# Reading a minibinder's interface with UPF0102 protein HXX25_11355

The target, UPF0102 protein HXX25_11355 from Alphaproteobacteria: MTESRRQAEARGRRAERWAALWLVLKGYRIVSLREKTSSGELDIVARKGRILAIVEVKGRNSLADGINALTWHQQQRIIRGTSSFIGRSRQYAGLDIRYDLIVIRPWRLPFHSRQAFWPEGRGSQNFN

The starting design, a 64-residue minibinder: MKRLYRFLKRQMKLYKRFLKKHGDDDYEEEMKREFYRFMIEYGKEKGYDPEEVRRMLEELDREL

This is the structural model for those sequences.
Amino acid sequence: MTESRRQAEARGRRAERWAALWLVLKGYRIVSLREKTSSGELDIVARKGRILAIVEVKGRNSLADGINALTWHQQQRIIRGTSSFIGRSRQYAGLDIRYDLIVIRPWRLPFHSRQAFWPEGRGSQNFN
Amino acid sequence: MKRLYRFLKRQMKLYKRFLKKHGDDDYEEEMKREFYRFMIEYGKEKGYDPEEVRRMLEELDREL
């Protein structure tokens, strides 16, 4: 295991904590952090009113790099993992699922893209 | 009472509760700096003196 890989993992955990704090200060309640599913981890599950936000976090040096880091394959894994997650409990029934992206950059406020993708948007715009 | 002070108090309570649930000693000092920065930027956008906001945050931090 290289030092560079270990440093990258630590940066990822740091970025996730910043994103979670940012969501809390914007009025979201954190439901779960680094939620494990059969399809992988969901970075942040947060709730505000009837919205259940599934938030992917990217720590990058630029906004463009952060946006480009969210690939179609990652989107599909997140969607599948979300289905597994919400199926675990009736408490999520009836909530509006929204898939978001937060990009964390050094010395900049977090960038929060609401509805960065959706299940039926294959090949469509990722940002509205 | 000042509306800014009530807002900052609410945010400070949320921040401290967040630290209790999700905090990491390795990041605590950095998170405090970022929290202060977020609140000061908020106050500035609303027309408040950054130094006054900082003093309120320091007072709330000691009280809560």

The site lies mainly along a target helix, where positively charged Arg14 and Arg17 adjoin a hydrophobic stretch of Trp18, Ala20, Leu21, Trp22, Val24 and Leu25. A strand carrying Leu33 and a loop carrying Leu109 flank it. The binder covers this surface with helices 1 and 2 and the loop between them.

All structures here are predicted, and every verdict on binding is computed from them rather than measured. Each round makes replacements in the parent, the best design so far.

## Round 1: p.Gln11Ala

Q: What does p.Gln11Ala do in helix 1?

A: It underperforms in silico. Binder Gln11 rests against target Leu25 and hydrogen-bonds to its backbone. Alanine's side chain cannot make that bond, which may be why the variant has no reliable placement.

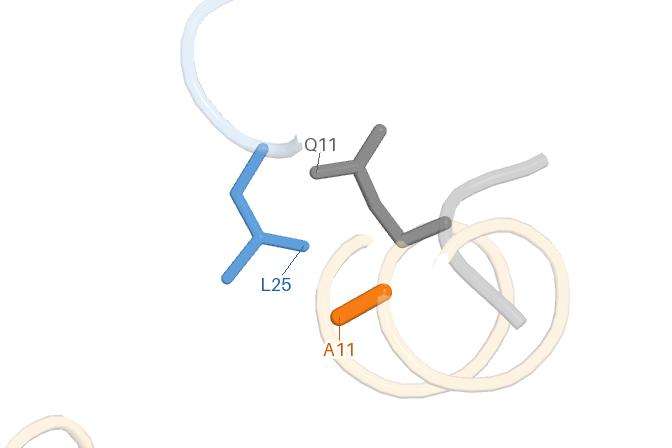
p.Gln11Ala beside target Leu25, with the old side chain gray, the new one orange and the target blue. Here and below, any dashes link polar atoms that lie close in one sampled model; the discussion ignores those that don't recur across predictions.

## Round 2: p.Lys46Arg

Q: Does p.Lys46Arg, in helix 2, matter?

A: The variant roughly ties with the parent. Both side chains are positive, and neither keeps steady contact with the target. Binder Glu41 gains packing against target Leu109, without evident benefit.

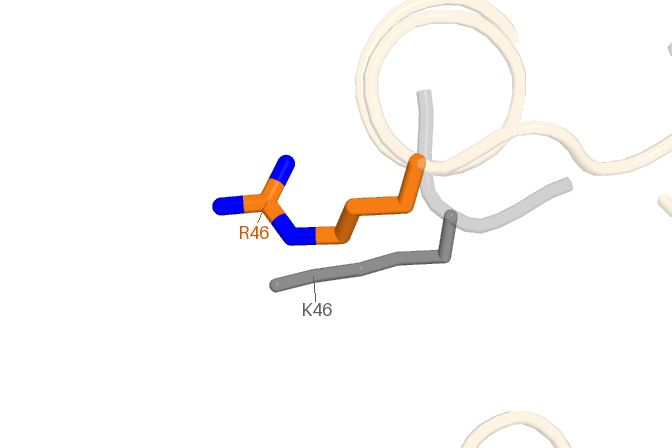
p.Lys46Arg, with no target residue close enough to draw.

## Round 3: p.Tyr27Glu

Q: What if p.Tyr27Glu puts an acid in the binder's loop?

A: It outperforms in silico and becomes the parent. Tyrosine lies against target Arg14, whereas glutamate forms salt bridges with both Arg14 and Arg17. Matching their positive charge is the likely advantage.

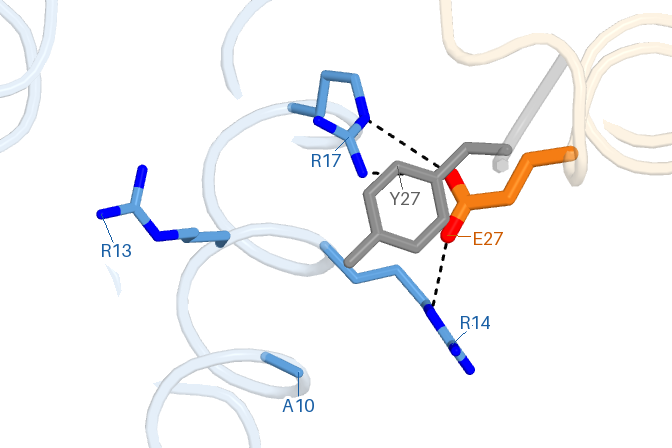
p.Tyr27Glu with target Ala10, Arg13, Arg14 and Arg17.

## Round 4: p.Tyr15Met + p.Phe18Ser + p.Phe38Val

Q: How does p.Tyr15Met + p.Phe18Ser + p.Phe38Val fare?

A: It underperforms badly in silico. In the parent, Tyr15 and Phe18 of helix 1 meet target Leu21, while Phe38 of helix 2 covers target Trp22, Leu25, Leu109 and Pro110. The variant cannot be placed confidently, perhaps because losing three rings removes too much hydrophobic surface.

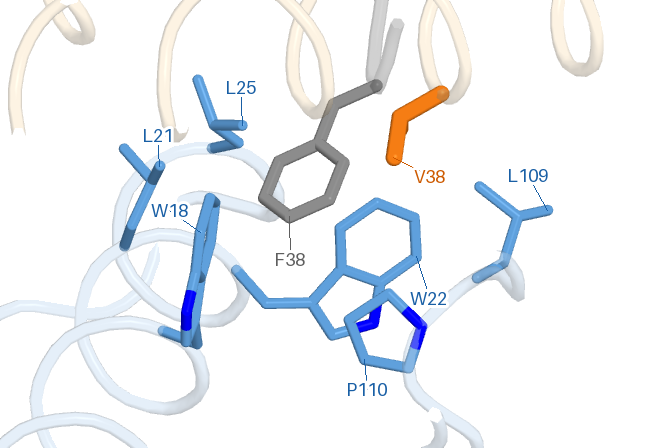
p.Phe38Val among target residues including Trp22, Leu25 and Leu109.

## Round 5: p.Glu30Asp

Q: What comes of shortening a helix 2 acid with p.Glu30Asp?

A: Computed performance hardly moves. Glutamate leans on target Trp18, while aspartate pairs with target Arg14. Binder Glu27 loses its own bridge to that arginine, so the changes may cancel.

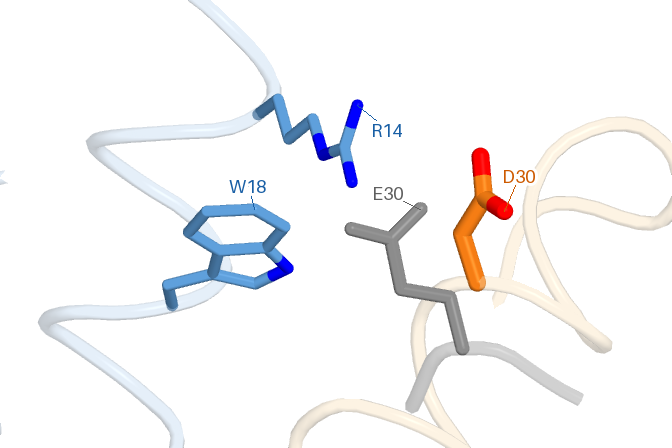
p.Glu30Asp with target Arg14 and Trp18.

## Round 6: p.Phe18Leu + p.Phe38Asn + p.Glu45Ile

Q: Where does p.Phe18Leu + p.Phe38Asn + p.Glu45Ile lead?

A: This variant greatly underperforms in silico, with no dependable pose. The parent's Glu45 has no steady partner, so suspicion falls on replacing two well-packed rings with smaller leucine and polar asparagine. The three effects cannot be separated.

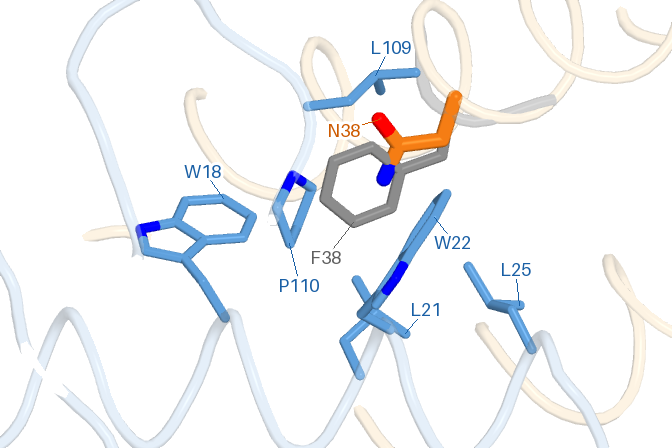
p.Phe38Asn overlaid on the parent's pose, near target Trp22, Leu25 and Leu109.

## Round 7: p.Glu45Ala

Q: And p.Glu45Ala by itself?

A: It runs about level with the parent. Neither residue at this helix 2 position holds onto the target, so the charge appears dispensable.

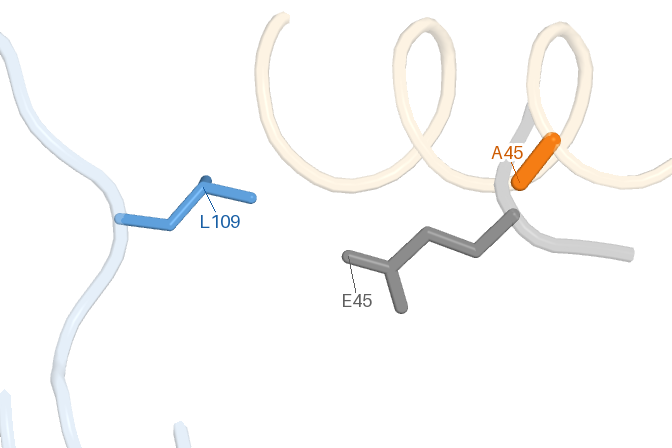
p.Glu45Ala with target Leu109.

## Round 8: p.Glu34Lys

Q: What happens when p.Glu34Lys reverses a charge in helix 2?

A: It outperforms by a wide margin in silico and joins Glu27 in the parent. Both side chains lie against target Trp18, and binder Arg37 even loses its contacts with target Arg108, so the contacts do not explain the gain. A cation may suit the electron-rich tryptophan ring better than an acid does.

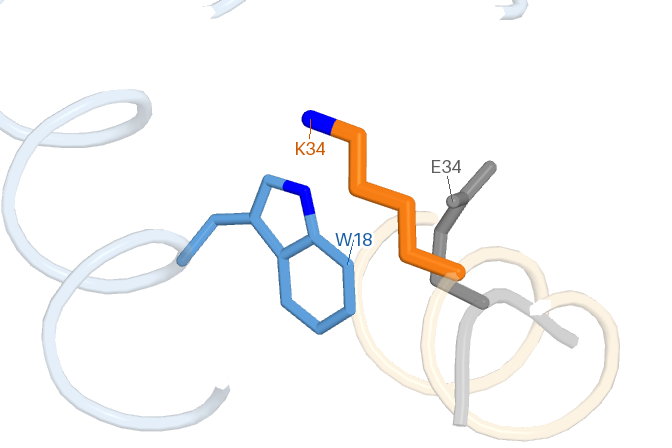
p.Glu34Lys beside target Trp18.

## Round 9: p.Phe18Trp

Q: How does the larger ring of p.Phe18Trp do?

A: In silico, it underperforms severely. Tryptophan retains phenylalanine's contacts with target Ala20 and Leu21 and adds Val24, but binder His22 loses target Leu33. The added bulk may disturb the seating of helix 1.

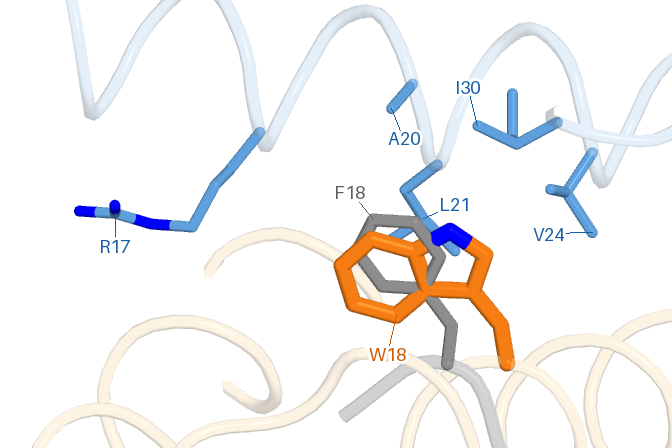
p.Phe18Trp with target Arg17, Ala20, Leu21, Val24 and Ile30.

## Round 10: p.Leu14Tyr + p.Phe18Lys + p.Phe38Asp

Q: What should we expect from p.Leu14Tyr + p.Phe18Lys + p.Phe38Asp?

A: The combination heavily underperforms in silico and finds no convincing placement. The parent's Leu14 touches target Val24, and both phenylalanines cover hydrophobic residues. Burying charges there is probably costly, though the bulkier tyrosine could also contribute.

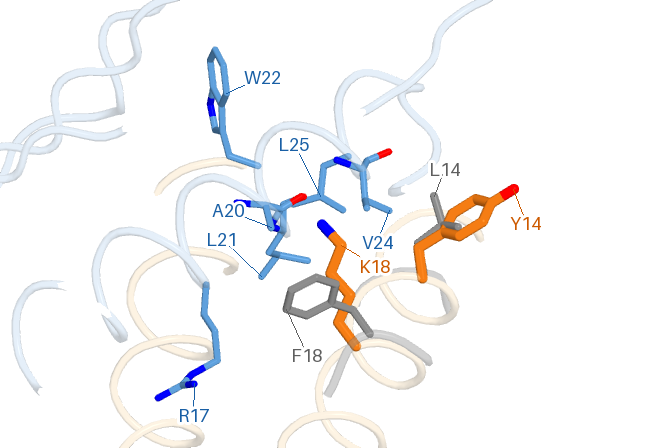
p.Phe18Lys and p.Leu14Tyr overlaid on the parent's pose, near target Ala20, Leu21 and Val24.

## Round 11: p.Lys34Tyr

Q: How does an aromatic residue compare, with p.Lys34Tyr?

A: It underperforms in silico. Tyrosine meets target Trp18 as lysine does, and binder Phe38 gains packing. Since both glutamate and tyrosine trail lysine, positive charge may be what counts here.

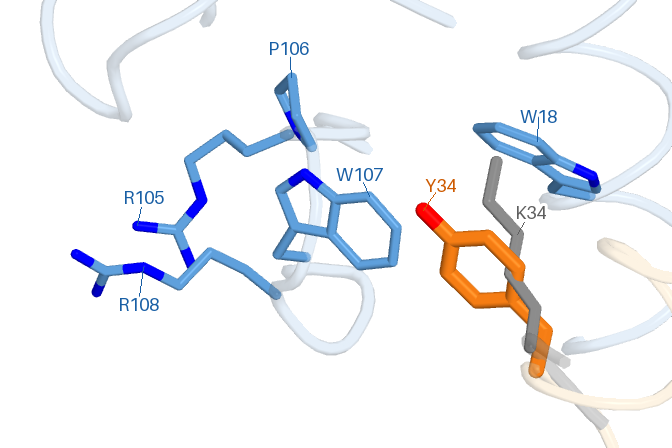
p.Lys34Tyr with target Trp18 and Arg105 through Arg108.

## Round 12: p.Gln11Lys + p.His22Tyr + p.Phe38Ala

Q: What follows from p.Gln11Lys + p.His22Tyr + p.Phe38Ala?

A: The trio outperforms in silico, and all three enter the parent. Binder Lys11 preserves the packing and backbone hydrogen bond at target Leu25. Binder Tyr22 reaches target Ile30 as well as histidine's partner Leu33, while binder Ala38 only grazes the patch that phenylalanine covers. Wider coverage of the strand may help, but no replacement can be credited alone.

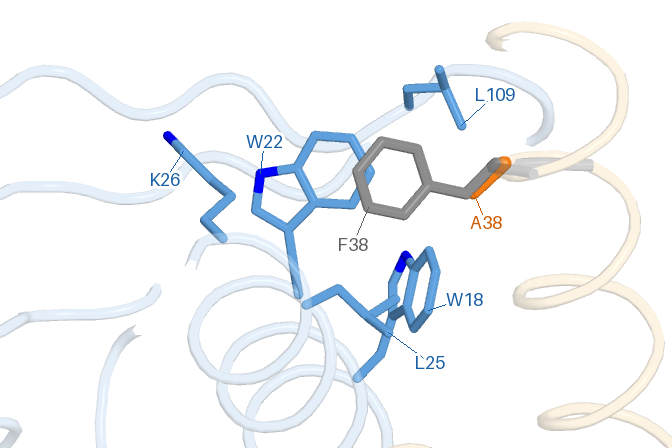
p.Phe38Ala with target Trp18, Trp22, Leu25, Lys26 and Leu109.

## Round 13: p.Lys34Tyr

Q: What does p.Lys34Tyr do in this new parent?

A: It underperforms in silico again, now by a large margin. Either residue packs against target Trp18, so the contacts offer no explanation, though a preference for a cation still fits.

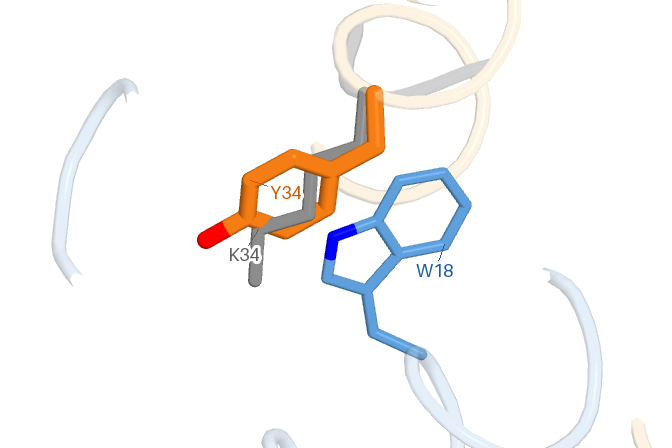
p.Lys34Tyr beside target Trp18.

## Round 14: p.Gly43Ala

Q: Does p.Gly43Ala make a difference in helix 2?

A: The computed result is essentially unchanged. Alanine generally favors helices more than glycine does, but neither has a lasting target contact here.

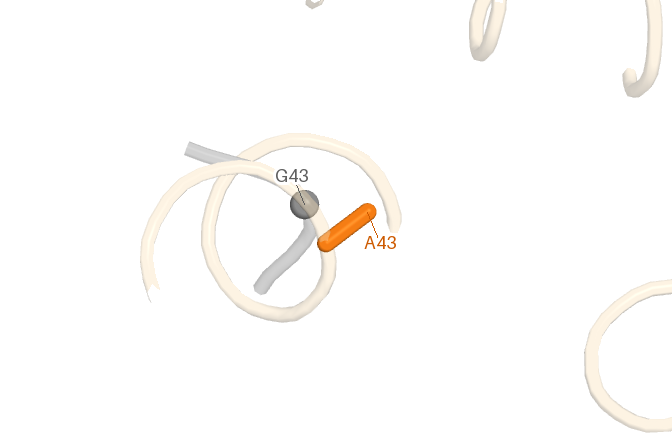
p.Gly43Ala, with no target residue near enough to show.

## Round 15: p.Leu14Ser + p.Glu27Asp + p.Phe35Trp

Q: How about p.Leu14Ser + p.Glu27Asp + p.Phe35Trp?

A: Together they underperform sharply in silico. Serine gives up most of leucine's contact with target Val24, which binder Phe18 also loses. Aspartate keeps the bridge to target Arg17, and tryptophan adds target Leu21 to the existing Leu25 contact. Uncovering the valine is a plausible cause, though it is not isolated.

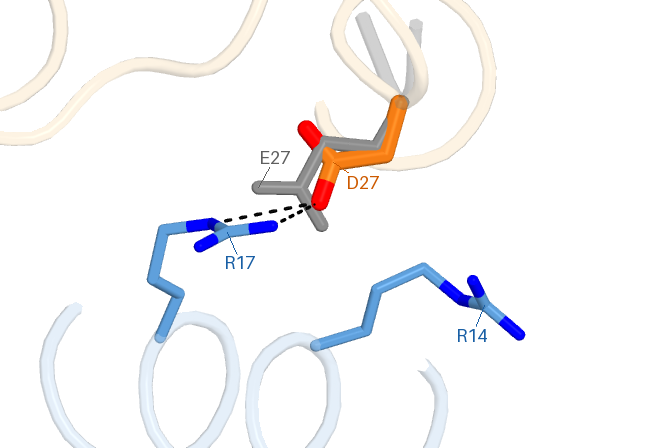
p.Glu27Asp with target Arg14 and Arg17.

## Round 16: p.Lys11Ala + p.Glu30Gln + p.Glu41Asp

Q: What is the effect of p.Lys11Ala + p.Glu30Gln + p.Glu41Asp?

A: The set underperforms in silico. Alanine loses the backbone bond to target Leu25, glutamine turns the salt bridge with target Arg14 into a hydrogen bond, and the shorter aspartate scarcely reaches target Leu109. Round 1 suggests that position 11 bears some of the cost.

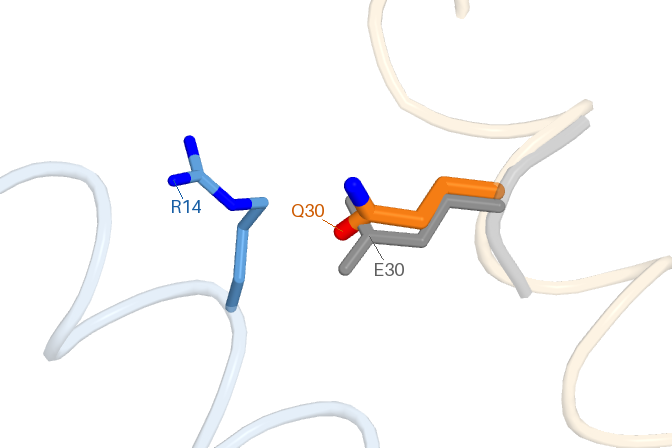
p.Glu30Gln beside target Arg14.

## Round 17: p.Glu30Val + p.Arg37Met + p.Glu52Val

Q: What if p.Glu30Val + p.Arg37Met + p.Glu52Val removes three charges?

A: The variant about matches the parent in silico. Binder Val30 drops the bridge to target Arg14. In helix 2, methionine trades arginine's packing and backbone bond at target Trp107 for contact with Leu109. Position 52, in helix 3, has no steady partner either way. The lost bridge seems inessential, unless another change compensates.

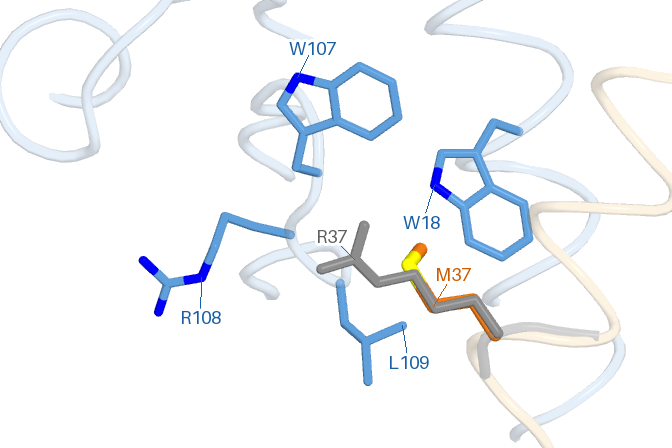
p.Arg37Met with target Trp18, Trp107, Arg108 and Leu109.

## Round 18: p.Arg37Met

Q: What does p.Arg37Met do alone?

A: It performs on a par with the parent. Contact again shifts from target Trp107 to Leu109, suggesting an even trade. Methionine is therefore unlikely to hide a large penalty in round 17.

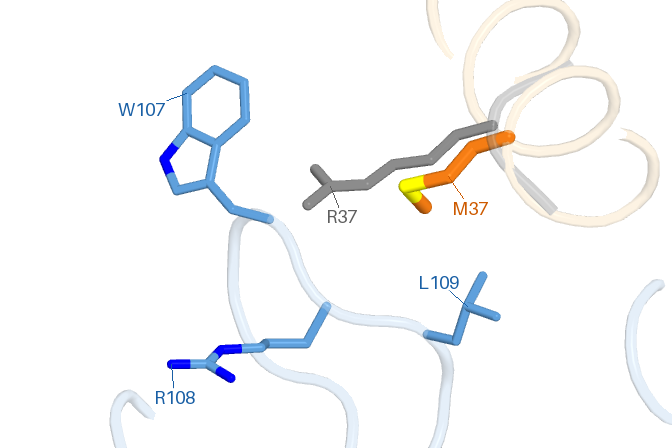
p.Arg37Met with target Trp107, Arg108 and Leu109.

## The resulting design

The best design is the round 12 variant, carrying p.Gln11Lys + p.His22Tyr + p.Tyr27Glu + p.Glu34Lys + p.Phe38Ala. It far outperforms the start in silico, with a confidently predicted interface.

Its sequence: MKRLYRFLKRKMKLYKRFLKKYGDDDEEEEMKRKFYRAMIEYGKEKGYDPEEVRRMLEELDREL

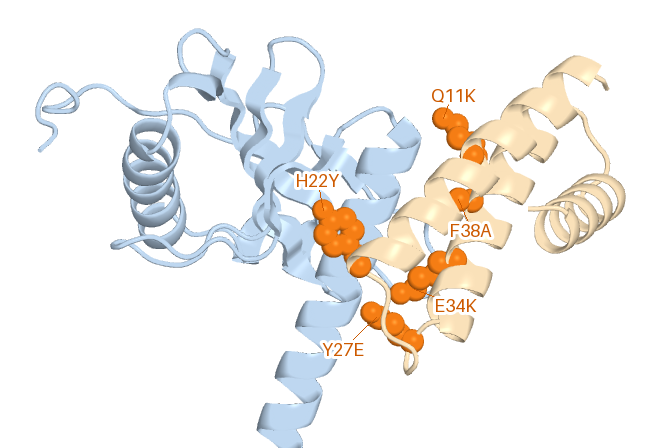
The whole complex, with the target pale blue, the binder pale orange and side chains that differ from the start as orange spheres.

## What this target wants

The predictions favor two well-placed charges, each supported by a single replacement: glutamate at binder position 27, facing target Arg14 and Arg17, and lysine at 34, against target Trp18.

They also favor a long hydrogen-bond donor at binder position 11, reaching the backbone of target Leu25. Binder Leu14, Tyr15, Phe18, Met31 and Phe35 cover the hydrophobic stretch, although only Phe18 is tested alone. Binder Tyr22, against the target strand, and the small Ala38 are supported only together with Lys11. Binder positions 30, 37, 43, 45, 46 and 52 appear to tolerate some change.

The predictions disfavor alanine at binder position 11, tryptophan at 18, and glutamate or tyrosine at 34. Combinations that put polar or charged residues in place of binder Leu14 or Phe18 are also best avoided.